The target is the effector component of the toluene-4-monooxygenase system.

Target sequence: MSTLADQALHNNNVGPIIRAGDLVEPVIETAEIDNPGKEITVEDRRAYVRIAAEGELILTRKTLEEQLGRPFNMQELEINLASFAGQIQADEDQIRFYFDKTM

Starting minibinder sequence: DEVEEIFKGKPPSLESVKKLALLLIKKIYPNLPEKLAKQVFNGVVKEIKKHPERYIGDLDLKDLLWILVSAAYHSFKKVMRENQ

Folding the sequences together gives this model.
Amino acid sequence: MSTLADQALHNNNVGPIIRAGDLVEPVIETAEIDNPGKEITVEDRRAYVRIAAEGELILTRKTLEEQLGRPFNMQELEINLASFAGQIQADEDQIRFYFDKTM
Amino acid sequence: DEVEEIFKGKPPSLESVKKLALLLIKKIYPNLPEKLAKQVFNGVVKEIKKHPERYIGDLDLKDLLWILVSAAYHSFKKVMRENQ
Repeated sequence: MSTLADQALHNNNVGPIIRAGDLVEPVIETAEIDNPGKEITVEDRRAYVRIAAEGELILTRKTLEEQLGRPFNMQELEINLASFAGQIQADEDQIRFYFDKTM
Repeated sequence: DEVEEIFKGKPPSLESVKKLALLLIKKIYPNLPEKLAKQVFNGVVKEIKKHPERYIGDLDLKDLLWILVSAAYHSFKKVMRENQ
């Protein structure tokens, strides 16, 4: 039995993997603001950063714009998104990462 | 371990990532009938082929496992919905 595989099975975290660059810190701050009461886990792999929360993580355009200090298009986030865990529900105003484990 | 055996000092490839996905599906759904497990696996393979840059690349093994488990859950939900 693989310990790494077993750890992955128990990982209920969801969220983006962001390529290193200027969006990383604003995304981290946005995650903390838009998900009050949730622990935001940040794993810096140098070339990319994993930003995650258990079950659901929401990033709103409004908060991202506030953290960036400029207008922001959610499509710009997609360009910098290397990958993600969970399912995505996205529109012009936000992106939501979530697990739906129910049958 | 089984994960190390799949990669055994080789860079990630479509085939090694597919083997890892199958391993994960068997661990998540050990009692799933083989026909349905194959459908779940095929759904994950379809996702990998559609977005290979997300799976075959520079991800640390822990991060790759994390996104493959996510893909397996998503495929399972689709398969069960289609087989109602």

All structures and outcomes here come from computed predictions of the interface, with no affinity measured.

What does D60→A do to a binder loop residue that forms a salt bridge with target R45 and a backbone hydrogen bond with target Y48? The variant scores level with the starting design, which remains the reference, the design to beat. Alanine keeps the backbone bond and gives up the salt bridge, so that charge pair probably adds little.

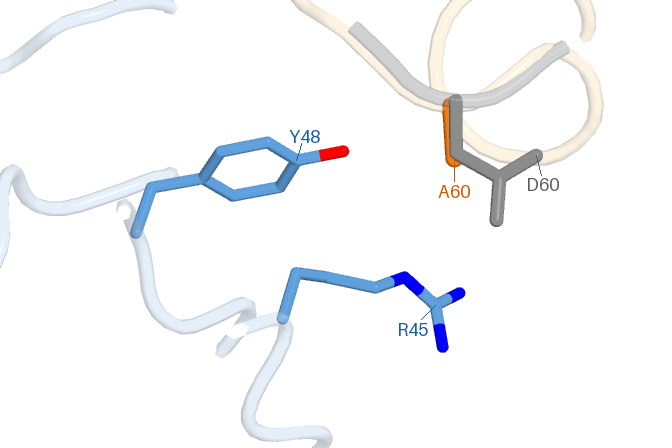
D60→A beside target R45 and Y48, with the old side chain gray, the new one orange and target residues blue. These views use one predicted model apiece and draw its polar contacts as dashes; the text follows the consensus of the predictions, so the two can differ.

How does the binder fare with I28→K + V69→A, at helical positions resting on target L9 and A8 respectively? It scores far above the start and becomes the reference. Both new residues keep those partners, while binder Y73 and K77 gain hydrogen bonds to the backbone of target D100. A smaller residue at 69 may let the helices settle together, though this pair cannot separate the mutations' effects.

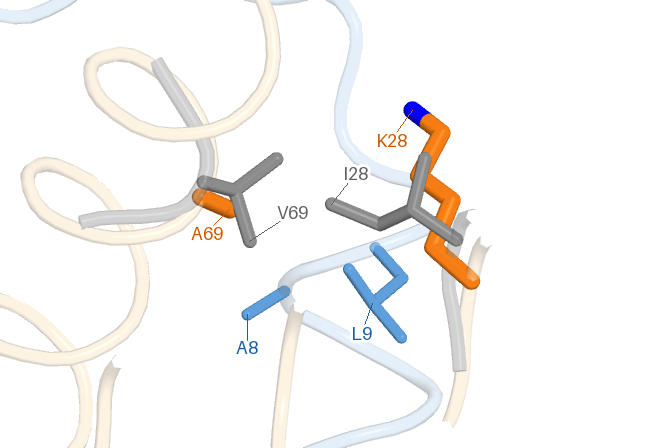
I28→K + V69→A with target A8 and L9.

What about D1→T + E4→I, where binder D1 hydrogen-bonds to target S2 and binder E4 only grazes target L4? This pair scores far below the reference. The prediction gives no reliable placement for the binder, so there are no contacts to explain the drop.

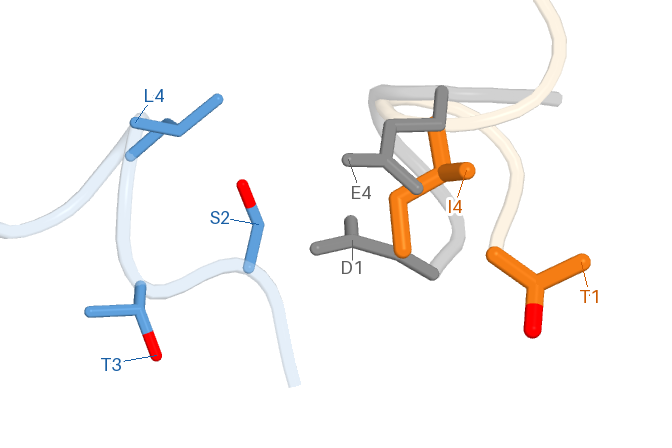
D1→T + E4→I near target S2, T3 and L4.

What happens with I67→H + Y73→R in the binder's fourth helix? I67 lies against target S83, and Y73 touches target F99 and hydrogen-bonds to the backbone of target D100. The variant lands far below the reference, and its binding arrangement is uncertain. A polar ring at 67 or a charge at 73 may fit poorly where the old residues packed.

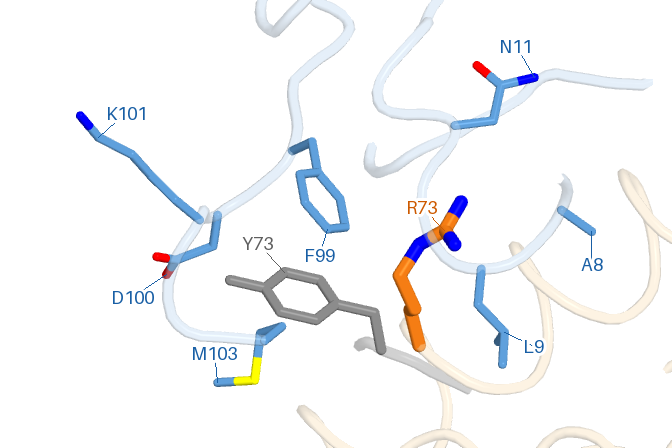
Y73→R amid target residues including F99, D100 and K101.

Does L24→V + I67→L matter, given that binder L24 contacts target A5 and L9, and binder I67 contacts target S83? It does, scoring far below the reference with no dependable docked structure. Both mutations keep hydrophobic character, which suggests that side-chain shape matters at one or both sites.

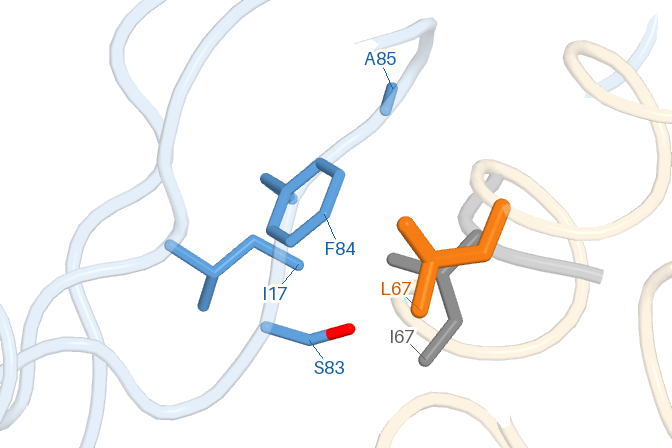
I67→L with target I17, S83, F84 and A85.

How do the loop mutations R54→V + D58→N compare? Binder R54 rests on target S83 and F84, with a backbone hydrogen bond to S83, while binder D58 brushes target Y48. The variant scores below the reference. N58 stays marginal, V54 only skims target A82 and S83, and binder H74 loses its hydrogen bond to target Q87. Valine may be too short to replace arginine, although N58 could share the cost.

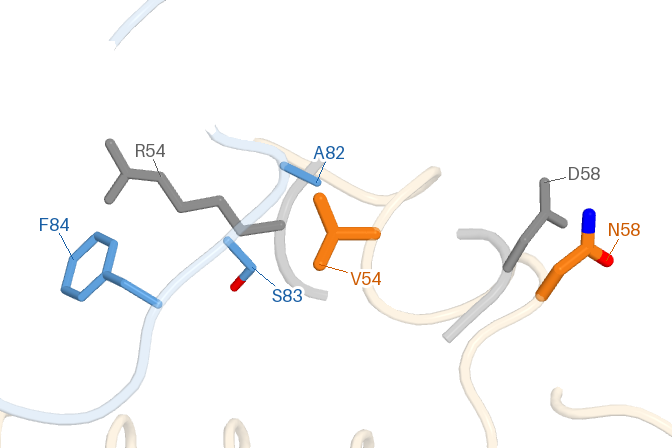
R54→V + D58→N with target A82, S83 and F84.

What follows from D1→G + D60→P, at residues that hydrogen-bond to target S2 and, through the backbone, target Y48? The result is far below the reference. G1 has no stable partner, P60 touches target R45 but lacks the backbone bond, and binder D63 loses its hold on Y48. Proline has no amide hydrogen and restricts the backbone, so it may distort this loop, but glycine could also contribute.

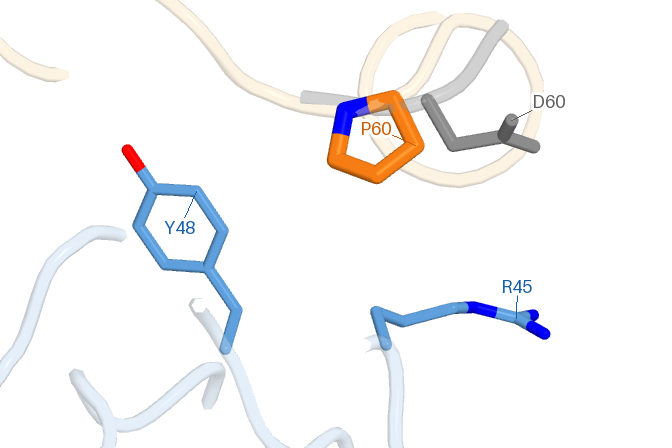
D60→P next to target R45 and Y48.

What is the effect of K27→L, replacing a lysine that lies along target A5, D6 and L9 and forms a salt bridge with D6? The variant scores about even with the reference and is not kept. Leucine touches target M1 and L9, so hydrophobic packing may compensate for the missing charge pair.

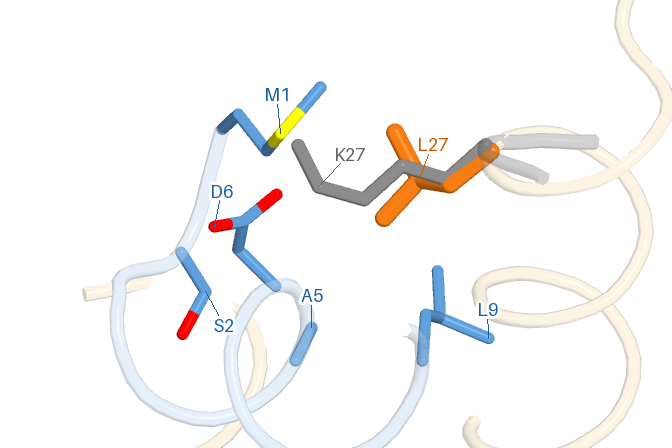
K27→L facing target M1, S2, A5, D6 and L9.

Where does Y73→Q + K77→S rank? Both binder residues hydrogen-bond to the backbone of target D100; Y73 also touches target F99, while K77 reaches target M103 and pairs with the charge of D100. The variant roughly ties with the reference, which stays. Q73 still meets F99, and S77 hardly reaches D100. Binder R81 now forms a salt bridge with D100, perhaps standing in for the lysine.

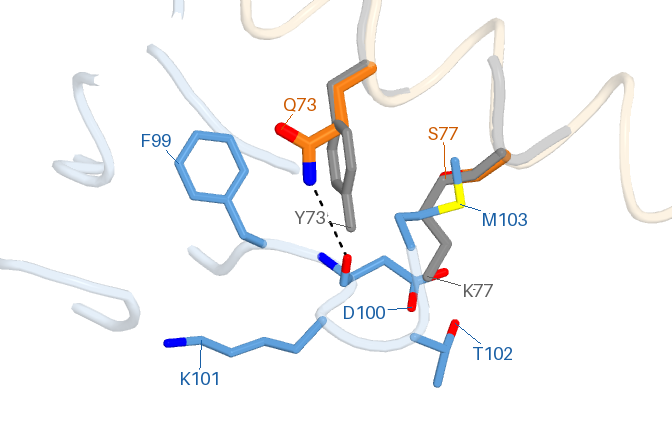
Y73→Q + K77→S along target residues F99 to M103.

And D60→F, where the reference's aspartate offers only a backbone hydrogen bond to target Y48? This variant scores above the reference and takes its place. Phenylalanine preserves the bond and lies against target R45. An aromatic face suits arginine's flat charged group, and probably supplies packing that alanine cannot, without the backbone cost of proline.

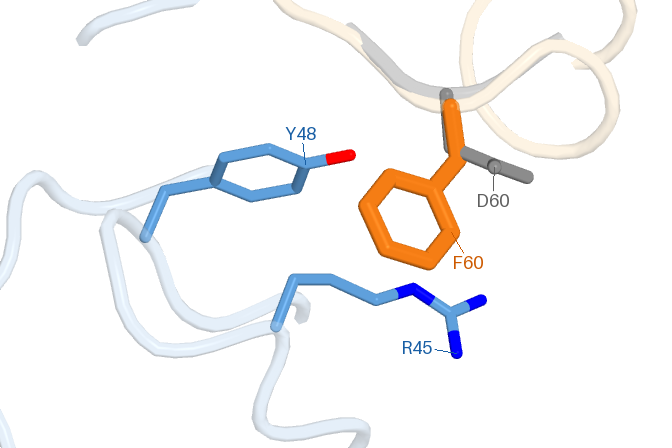
D60→F beside target R45 and Y48.

How does K28→Y perform, at a lysine in contact with target L9? It scores below the reference. Tyrosine keeps that contact and adds a hydrogen bond to the L9 backbone, but binder L24 and A69 both lose touch with L9. The ring may crowd its neighbors away from the target helix.

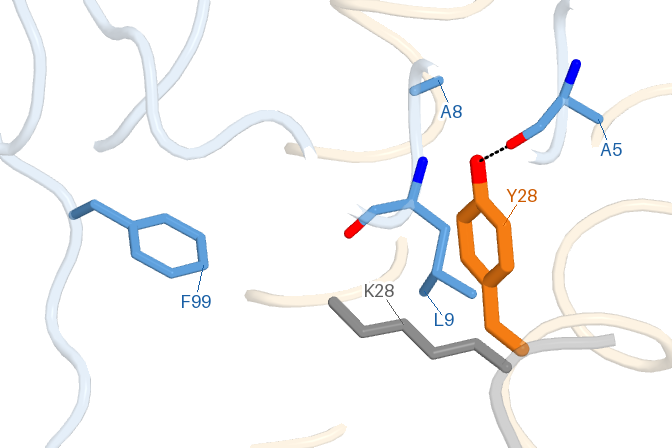
K28→Y with target A5, A8, L9 and F99.

Does anything change when D1→S replaces the aspartate that hydrogen-bonds to target S2? The score is essentially unchanged, and the reference stands. Serine rests on target M1 instead, as does binder V3, so the bond to S2 appears dispensable.

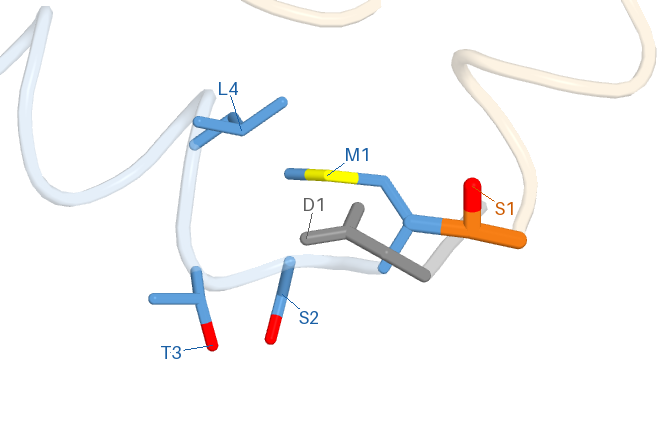
D1→S near target M1, S2, T3 and L4.

What comes of Y73→M + K77→E? Binder Y73 contacts target F99 and the D100 backbone, while binder K77 has a salt bridge to target D100, hydrogen bonds to the D100 and T102 backbones, and contact with M103. The variant falls far below the reference and cannot be placed with confidence. Since glutamine and serine are tolerated together here, repulsion between E77 and D100 is a plausible cause, though methionine is not tested alone.

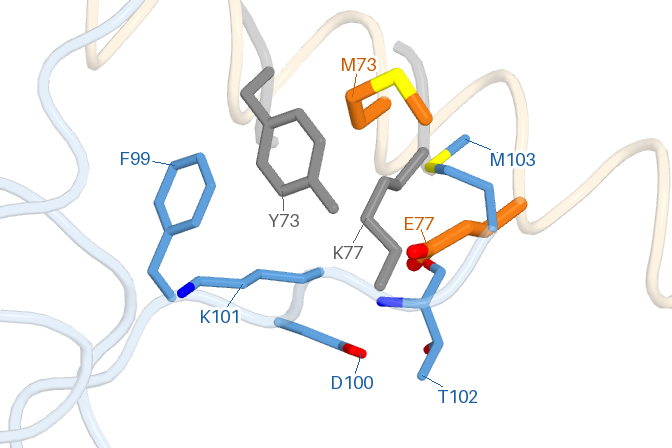
Y73→M + K77→E laid onto the reference's pose, beside target F99 to M103.

What does W66→Q do? The binder's tryptophan spreads across target N11, N13, V14, I17, R50, A52 and A85, and hydrogen-bonds to the N13 backbone. The variant scores below the reference. Glutamine retains that bond and adds others to N11 and R50, but its packing shrinks to N11 and A85. The polar gains apparently cannot replace the ring's broad hydrophobic cover.

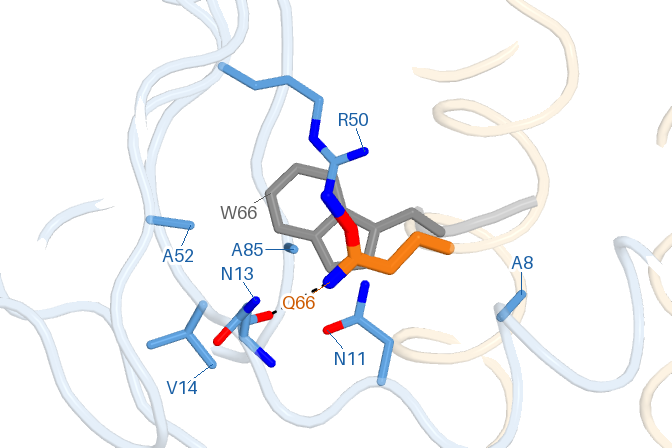
W66→Q among target residues including N11, N13, V14, R50 and A85.

How about L65→T + I67→V, where binder L65 touches target L4 and binder I67 now touches target F84? Scoring far above the reference, this variant replaces it. T65 meets target A8, V67 only lightly contacts target I17, S83 and F84, and binder D1 and K62 gain packing against L4. Smaller side chains may let the fourth helix seat better, but neither mutation can be credited alone.

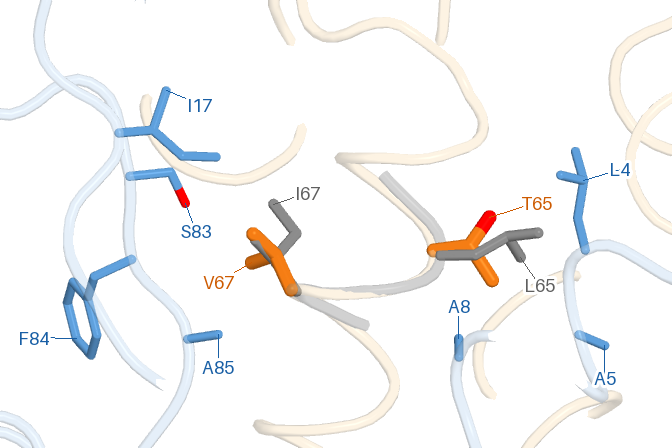
L65→T + I67→V with target residues including L4, A8, I17 and F84.

What happens when A69→V restores the starting residue at a position facing target A8? The variant scores far below the reference, and no trustworthy complex emerges. Branched valine probably takes up too much room against A8. This single mutation supports a role for alanine in the earlier gain from I28→K + V69→A, although the surrounding sequence now differs.

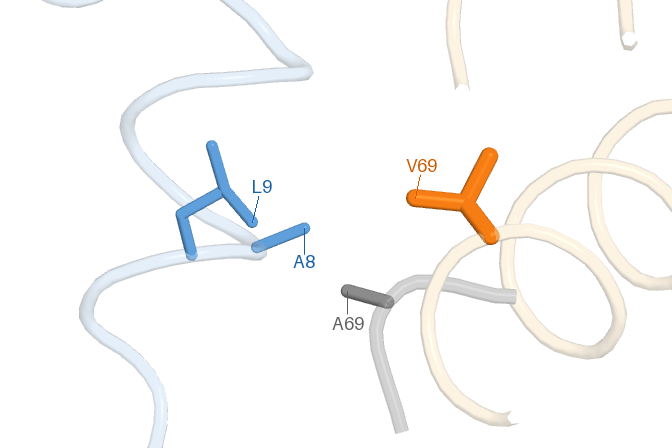
A69→V laid onto the reference's pose, with target A8 and L9.

Which design ranks highest overall? It carries I28→K + D60→F + L65→T + I67→V + V69→A, scores far above the start and has a confidently predicted interface.

Its sequence is: DEVEEIFKGKPPSLESVKKLALLLIKKKYPNLPEKLAKQVFNGVVKEIKKHPERYIGDLFLKDLTWVLASAAYHSFKKVMRENQ

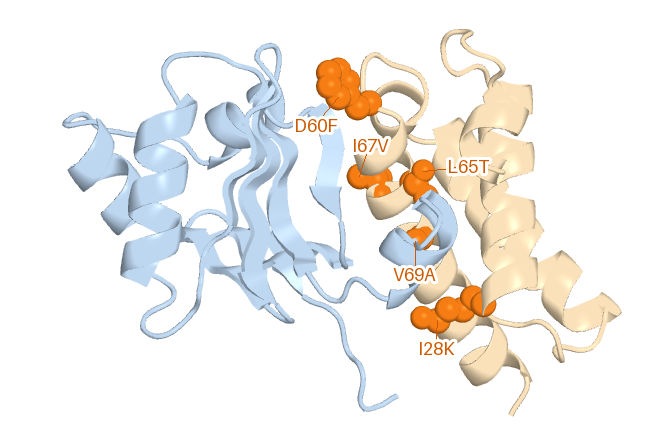
The final complex, with the target pale blue, the binder pale orange and side chains that differ from the start as orange spheres.

What does this target want from a binder? The predictions favor a fourth helix with a large aromatic side chain, W66, covering the target's strands, and compact neighbors: alanine at 69 against target A8, and threonine at 65 together with valine at 67. In the loops they favor phenylalanine at 60 against target R45, with its backbone bond to target Y48 intact, and possibly a long side chain at 54. Binder L24, K27 and K28 line the target's first helix. Binder D63, paired with target R45 and R50, and S70 and H74, bonded to target G86 and Q87, supply polar contacts whose importance is untested.

The predictions disfavor valine at 69, tyrosine at 28 and glutamine at 66. On the less certain evidence of paired mutations, they also argue against proline at 60, histidine or leucine at 67, and a negative charge at 77 near target D100.